Mutating an antibody Fv against a Rap1a/Tai family immunity protein

The target, a Rap1a/Tai family immunity protein from Rhodocyclales (possibly one domain of it): MNLNGVDFLAAWTHTEPAIRERAQLYLLGVMDASEGRAWCSYSRAKSITLHELVFASLRKTSPARLQQRASLLIESALRSSLPCKVKT

The starting antibody Fv: VH: EVQLVESGGGVVQPGGSLRLSCAASGFTFDYYFESWIRQAPGKGLEWVSGIISDFGFIYYRDSVKGRFTISRDNSRKTLYLQMNSLRAEDTAVYYCARRELYDFVEPGEVYWGQGTTVTVSS VL: DIVMTQTPLSLPVTPGEPASISCRSNQDLVDGDGNNYLEWYLQKPGQSPRLLIYKASNRASGVPDRFSGSGAGTDFTLRISRVEAEDVGVYYCMQYNQVPLTFGQGTKVDIK

Backbone model:
Amino acid sequence: MNLNGVDFLAAWTHTEPAIRERAQLYLLGVMDASEGRAWCSYSRAKSITLHELVFASLRKTSPARLQQRASLLIESALRSSLPCKVKT
Amino acid sequence: EVQLVESGGGVVQPGGSLRLSCAASGFTFDYYFESWIRQAPGKGLEWVSGIISDFGFIYYRDSVKGRFTISRDNSRKTLYLQMNSLRAEDTAVYYCARRELYDFVEPGEVYWGQGTTVTVSS
Amino acid sequence: DIVMTQTPLSLPVTPGEPASISCRSNQDLVDGDGNNYLEWYLQKPGQSPRLLIYKASNRASGVPDRFSGSGAGTDFTLRISRVEAEDVGVYYCMQYNQVPLTFGQGTKVDIK
Repeated sequence: MNLNGVDFLAAWTHTEPAIRERAQLYLLGVMDASEGRAWCSYSRAKSITLHELVFASLRKTSPARLQQRASLLIESALRSSLPCKVKT
Repeated sequence: EVQLVESGGGVVQPGGSLRLSCAASGFTFDYYFESWIRQAPGKGLEWVSGIISDFGFIYYRDSVKGRFTISRDNSRKTLYLQMNSLRAEDTAVYYCARRELYDFVEPGEVYWGQGTTVTVSS
Repeated sequence: DIVMTQTPLSLPVTPGEPASISCRSNQDLVDGDGNNYLEWYLQKPGQSPRLLIYKASNRASGVPDRFSGSGAGTDFTLRISRVEAEDVGVYYCMQYNQVPLTFGQGTKVDIK
């Protein structure tokens, strides 16, 4: 089972709180699994700021791209704002 | 045979209003992104607004926000663009376009109508 | 907004010879999945635009194989290996990474 970005965003903005909570848990799971690897790090931003960064990014994502796997879109949004440092 | 047909264009004065329609026929796929794209005389293409069929997520370019409203009547298979507070720079041929959305693999086909002309002049 | 810049804006061609059109964006069009969200369109005189290339390098259904797309990131090229008279018109690149969707200025291809 894969979740695309359109369905994720629809769940995140759903009128039913239980459905919104499922989307928020999915987001947390992707963040936890990818922190330190795809983006860095929880120490650079509060949780609410991270959620707002992802939401703003998905709102700007074109529908053709938004139909892709939600986890990849979330990682891309976080990497764009919070890239891991490159050692010299 | 799939078809998109625009209508509702015309000549209006600045500050006026028009409603454009785009009637769709022959499509069997219901998951798509529909857009209005305009082309001023002798100029290039400019995307104006779009809507995703399933959830009604709506998108506008900044220059038309608050003046234009995109909507869809699914029972009539018709896309609308309500244009208010029209300006001379809104003069263009307006196309509707439909992109079929496929999950994870490929963008679907993109279909265009023939366009309808909007002229905003004194 | 992502700005798309096409060069040249006018391209006189001789039938049978190759032609190339360049498109540059001010932001990366590649996603984390490695796909480049760029399309090429042709608008023939008096007609609506037609999709030629999607994801930078894939030909759309029914598009002759003389058309090819290449490039990644911010720099993209459309090539016509052997131009035919029916290829005249205005070619546009379009990014579909972010909303608003944005087009290049267009490249008018004409027979010399």

The site spanned two stretches of the target. Near its N-terminus, Val6, Leu9 and Ala10 offered a nonpolar helical patch to CDR-H2. Further along, Lys60 to Arg69 met both antibody chains, with heavy-chain Phe33, Ile52 and Tyr59 gathered around target Pro63 and CDR-L3 hydrogen bonding to the nearby backbone. Residues are numbered sequentially along each chain.

Nothing was measured in the lab, and every structure and outcome here is a computed prediction. Each mutant was built from and compared with the reference, the best design up to that point.

1. Light-chain Val99Thr was predicted to bind about as well as the reference. This CDR-L3 residue kept its backbone hydrogen bond with target Lys60, while valine's packing gave way to another hydrogen bond to the Lys60 backbone. The trade between these similarly sized side chains appeared even, and valine stayed.

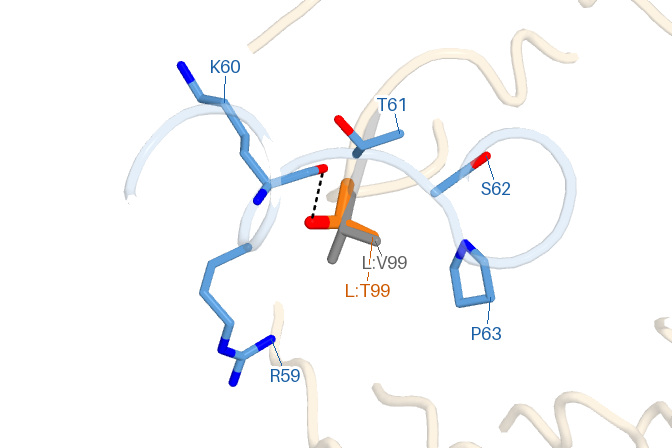
Light-chain Val99Thr beside target Arg59 to Pro63, with the old side chain in gray, the new one in orange and target residues in blue. The close-ups each come from a single predicted structure, whose polar contacts are dashed; the discussion ignores those that don't recur across predictions.

2. Given heavy-chain Glu106Gln and light-chain Val99Tyr, binding was expected to fall far short of the reference. Glu106, in CDR-H3, had made no consistent target contact, whereas Val99 had sat against target Lys60. The mutant could not be placed reliably on the target. Crowding by tyrosine was a plausible cause, though the two mutations were not separated.

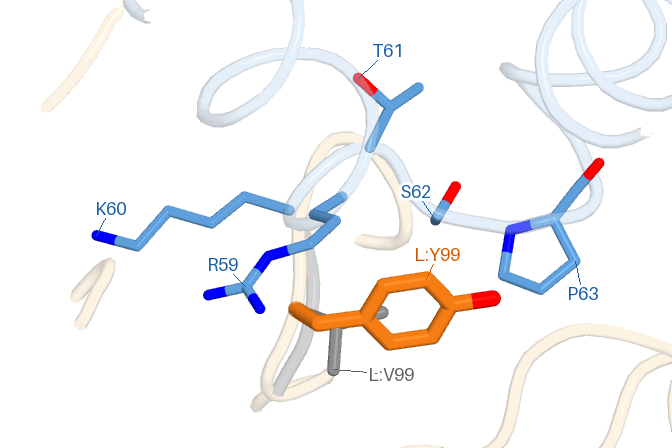
Light-chain Val99Tyr overlaid on the reference pose, near target Arg59 to Pro63.

3. Light-chain Tyr96Asp seemed to help predicted binding, and this mutant became the reference. The CDR-L3 residue stopped packing against target Ala64 but kept its backbone hydrogen bond to target Ser62. Next door, light-chain Asn97 gained a backbone hydrogen bond to target Arg65. Removing the ring may have let the loop settle, and a negative charge may have suited the nearby arginine.

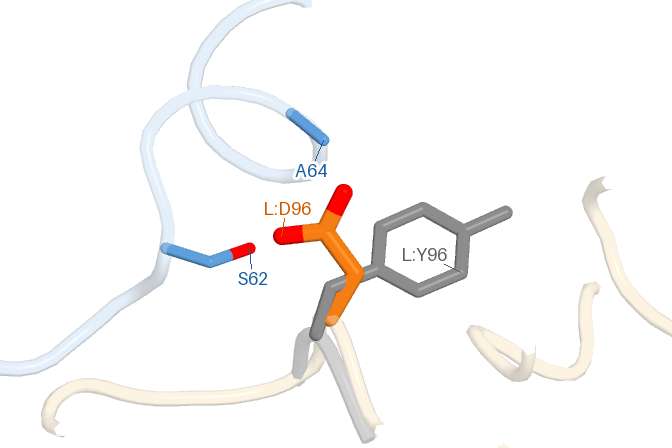
Light-chain Tyr96Asp with target Ser62 and Ala64.

4. As far as modelled binding went, heavy-chain Tyr59Asn with light-chain Leu101Tyr was highly detrimental. In the reference, Tyr59 of CDR-H2 lay against target Pro63 and hydrogen bonded to target Arg59, while Leu101 of CDR-L3 only grazed target Ser62. No dependable complex emerged. Losing one ring, adding the other, or both could have been responsible.

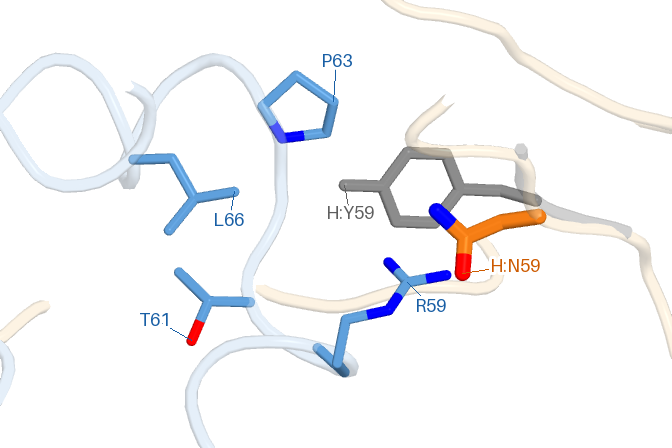
Heavy-chain Tyr59Asn overlaid on the reference pose, with target Arg59, Thr61, Pro63 and Leu66.

5. For heavy-chain Arg99Gly, predicted affinity was sharply down. This CDR-H3 arginine had no stable contact with the target, yet the binding mode became uncertain without it, so direct contacts did not explain the result. Glycine may have loosened a loop that needed to hold its shape.

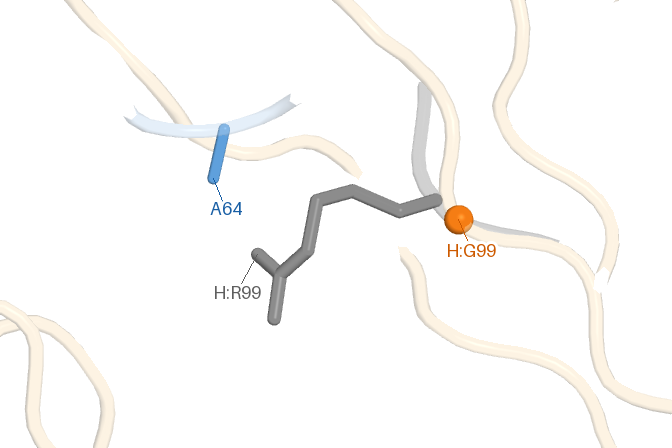
Heavy-chain Arg99Gly, shown with target Ala64.

6. The mutant carrying heavy-chain Phe33Ser and light-chain Tyr37Trp was predicted to bind less tightly than the reference. Phe33 of CDR-H1 had touched target Pro63, while Tyr37 of CDR-L1 had rested on target Ala64 and Arg65 and hydrogen bonded to Gln68. The antibody now sat differently, with Ser33 contacting target Met1 and Trp37 against target Arg69 and Leu72. Either change in size could have unseated it.

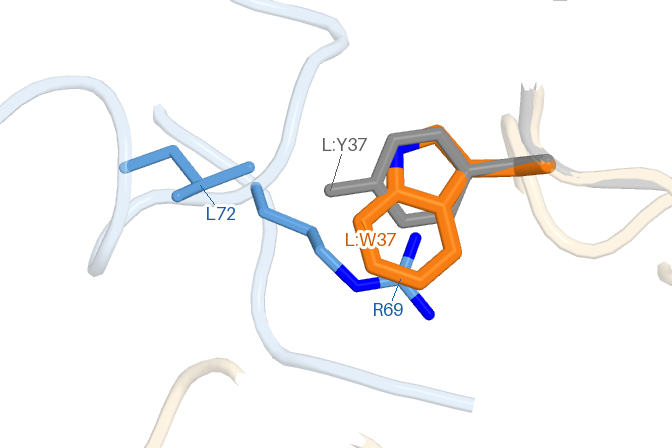
Light-chain Tyr37Trp near target Arg69 and Leu72, with the reference antibody overlaid on the mutant's pose.

7. With heavy-chain Phe55Met and Tyr59Leu, the mutant was expected to trail the reference by a wide margin. Phe55 had covered target Val6 and Ala10, and Tyr59 had engaged target Arg59 and Pro63. Both CDR-H2 replacements were hydrophobic, but no convincing pose was found, suggesting that a flat ring or the tyrosine's hydrogen bond mattered somewhere in this pair.

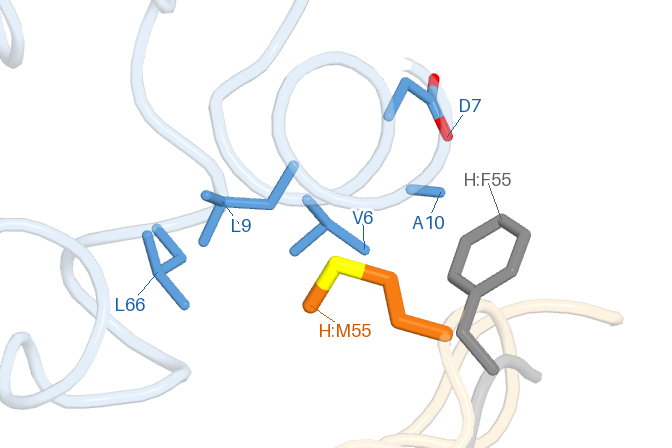
Heavy-chain Phe55Met with target Val6, Asp7, Leu9, Ala10 and Leu66.

8. Heavy-chain Leu101Asp and Phe104Ile together seemed to hurt computed binding badly. Both sat in CDR-H3, where Leu101 had leaned on target Gln67. Phe104 had bridged the two stretches of the site, touching target Asn2, Leu3, Asn4, Gln68 and Arg69 and pairing its backbone with Gln67. The mutant had no trustworthy placement, perhaps because isoleucine could not fill the ring's space or because aspartate was costly to bury.

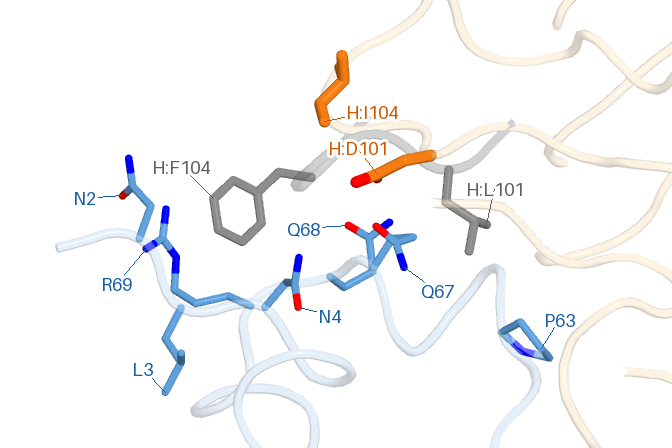
Heavy-chain Leu101Asp and Phe104Ile overlaid on the reference pose, with target Asn2 to Asn4, Pro63 and Gln67 to Arg69.

9. For predicted binding, light-chain Val99Trp was strongly detrimental. Valine's backbone had paired with that of target Lys60, but tryptophan left the complex poorly defined. This single mutation supported the idea that a large ring did not fit where the two backbones met.

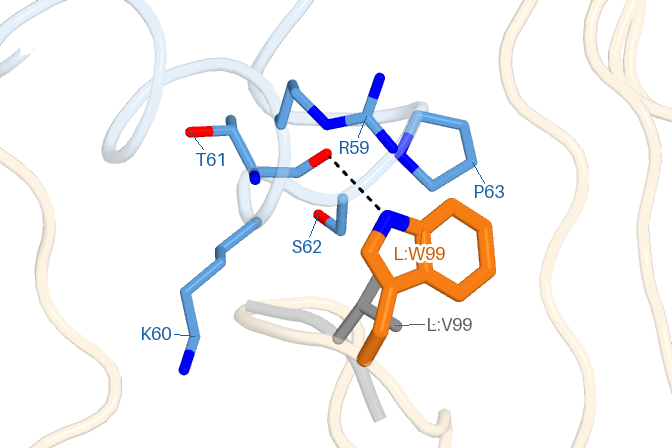
Light-chain Val99Trp beside target Arg59 to Pro63.

10. With light-chain Val99Ile, computed affinity went down. Isoleucine kept the backbone bond and packed against target Lys60, while light-chain Asp31 and Asp96 gained hydrogen bonds to target Gln68 and Ser62, respectively. However, heavy-chain Asp103 lost its hydrogen bond to target Asn4, and heavy-chain Phe104 lost touch with target Leu3. Even one extra carbon may have nudged CDR-H3 away from the target's N-terminus.

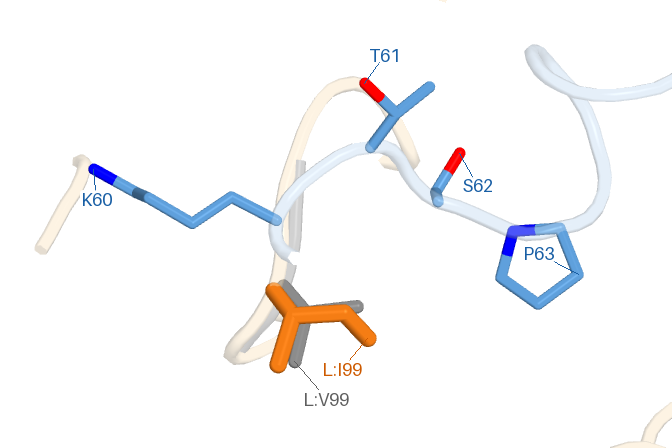
Light-chain Val99Ile beside target Lys60 to Pro63.

11. Heavy-chain Phe55Tyr was predicted to bind more tightly than the reference, and was carried forward. The ring still covered target Val6 and Ala10, and the residue now also packed against and hydrogen bonded to target Asp7. The added hydroxyl apparently reached a polar partner at the edge of the nonpolar patch without sacrificing the existing fit.

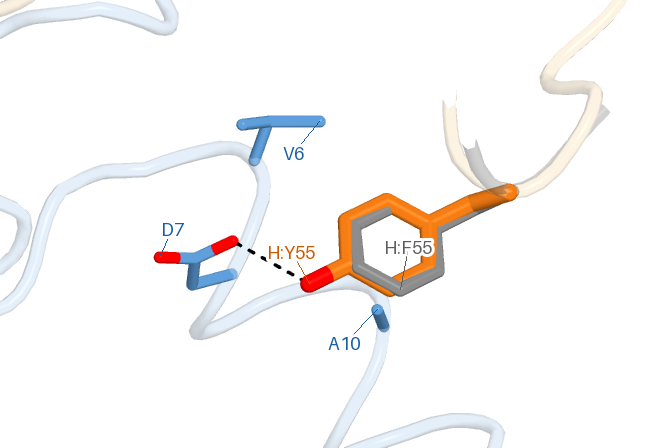
Heavy-chain Phe55Tyr with target Val6, Asp7 and Ala10.

12. Given heavy-chain Phe33Leu and Leu101Asn, binding was expected to fall well below that of the reference. Both original residues had touched target Pro63, with Leu101 also reaching target Gln67. The mutant found no clear seat on the target. Thinner nonpolar cover around the proline was a possible reason, though neither mutation was tried alone.

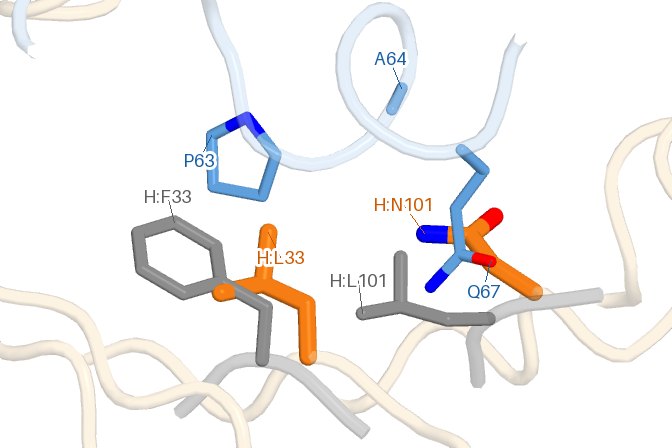
Heavy-chain Phe33Leu and Leu101Asn with target Pro63, Ala64 and Gln67.

13. Heavy-chain Phe33Arg appeared to weaken modelled binding. In place of the ring's contact with target Pro63, arginine formed a salt bridge to target Glu52 in a different pose. That charge pair apparently did not make up for leaving the original arrangement.

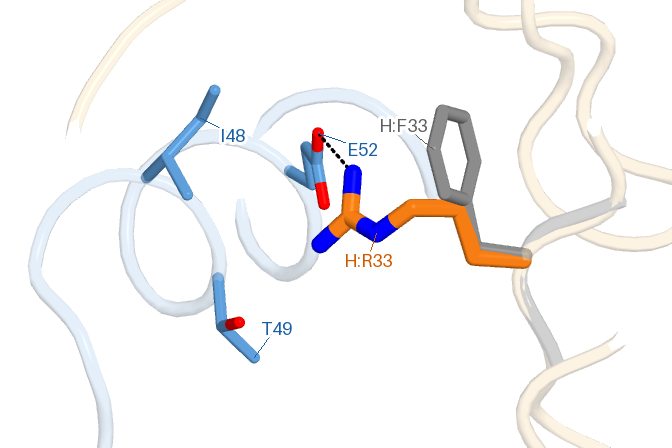
Heavy-chain Phe33Arg near target Ile48, Thr49 and Glu52, with the reference antibody overlaid on the mutant's pose.

14. As far as predicted binding went, light-chain Asn97Phe with Val99Thr was beneficial, and the pair joined the reference. Phe97 gave up asparagine's side-chain hydrogen bond to target Arg65, but still packed against it and kept the backbone bonds to target Ser62 and Arg65. Light-chain Asp31 stopped packing against that arginine, while Thr99 again added a hydrogen bond to the backbone of target Lys60. Aromatic rings often pair well with arginine, and threonine alone had been neutral in an earlier background, which hinted at a role for Phe97. It was never tried alone, however, so the credit stayed with the pair.

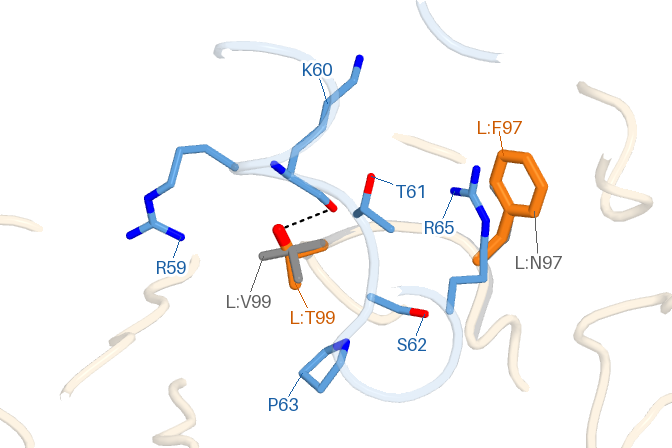
Light-chain Asn97Phe and Val99Thr with target Arg59 to Pro63 and Arg65.

15. For light-chain Leu101Ala, predicted affinity dropped steeply. Leucine had only brushed target Ser62, and alanine made no lasting contact. Nearby, light-chain Gln98 lost its packing against target Lys60 and light-chain Thr99 lost its extra hydrogen bond, although light-chain Gly32 gained a backbone bond to target Ser76. The leucine may have propped CDR-L3 in position.

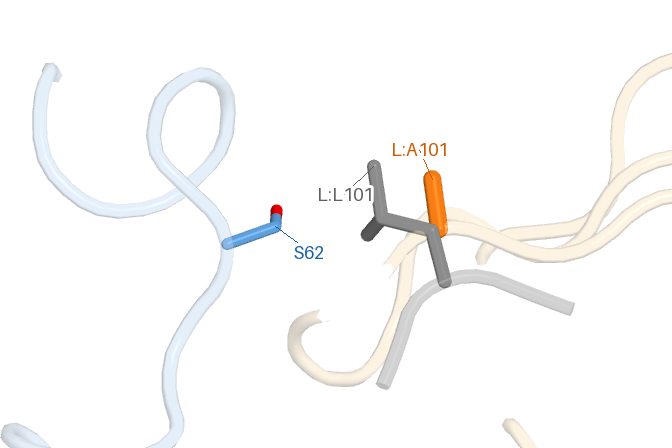
Light-chain Leu101Ala with target Ser62.

The best design was mutant 14, which carried heavy-chain Phe55Tyr and light-chain Tyr96Asp, Asn97Phe and Val99Thr. It was predicted to bind far better than the starting Fv, with a confidently modelled interface.

Its sequence: VH: EVQLVESGGGVVQPGGSLRLSCAASGFTFDYYFESWIRQAPGKGLEWVSGIISDYGFIYYRDSVKGRFTISRDNSRKTLYLQMNSLRAEDTAVYYCARRELYDFVEPGEVYWGQGTTVTVSS VL: DIVMTQTPLSLPVTPGEPASISCRSNQDLVDGDGNNYLEWYLQKPGQSPRLLIYKASNRASGVPDRFSGSGAGTDFTLRISRVEAEDVGVYYCMQDFQTPLTFGQGTKVDIK

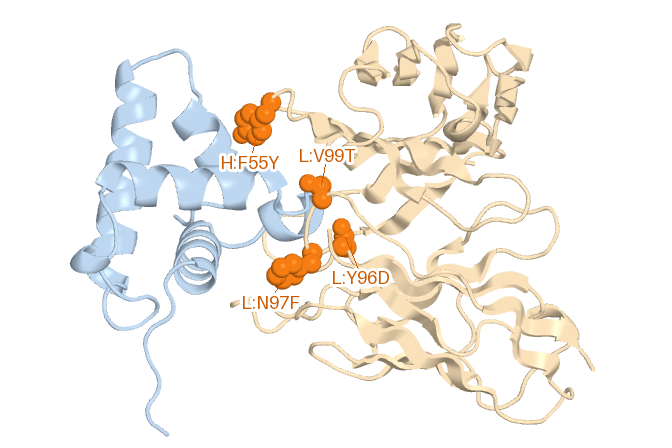
The final complex, with the target in pale blue, the antibody in pale orange and side chains that differ from the start as orange spheres.

Against this target, the predictions favored a largely aromatic heavy-chain surface. Phe33 and Tyr59 joined Ile52 around target Pro63, Leu101 lay against target Gln67, and Phe104 bridged the two stretches of the site. Tyr55 and Phe57 covered the N-terminal helix, with tyrosine adding a hydrogen bond to target Asp7. In the light chain, they favored a CDR-L3 able to pair its backbone with target Lys60 and Ser62, with aspartate at 96, a compact valine or threonine at 99 and, alongside that threonine, phenylalanine at 97 against target Arg65.

The predictions argued against larger side chains at light-chain 99 and against stripping rings from the heavy-chain surface, although much of the evidence on rings came from double mutants. They also disfavored trimming heavy-chain Arg99 or light-chain Leu101, which had little contact with the target but may have supported the loops that held it.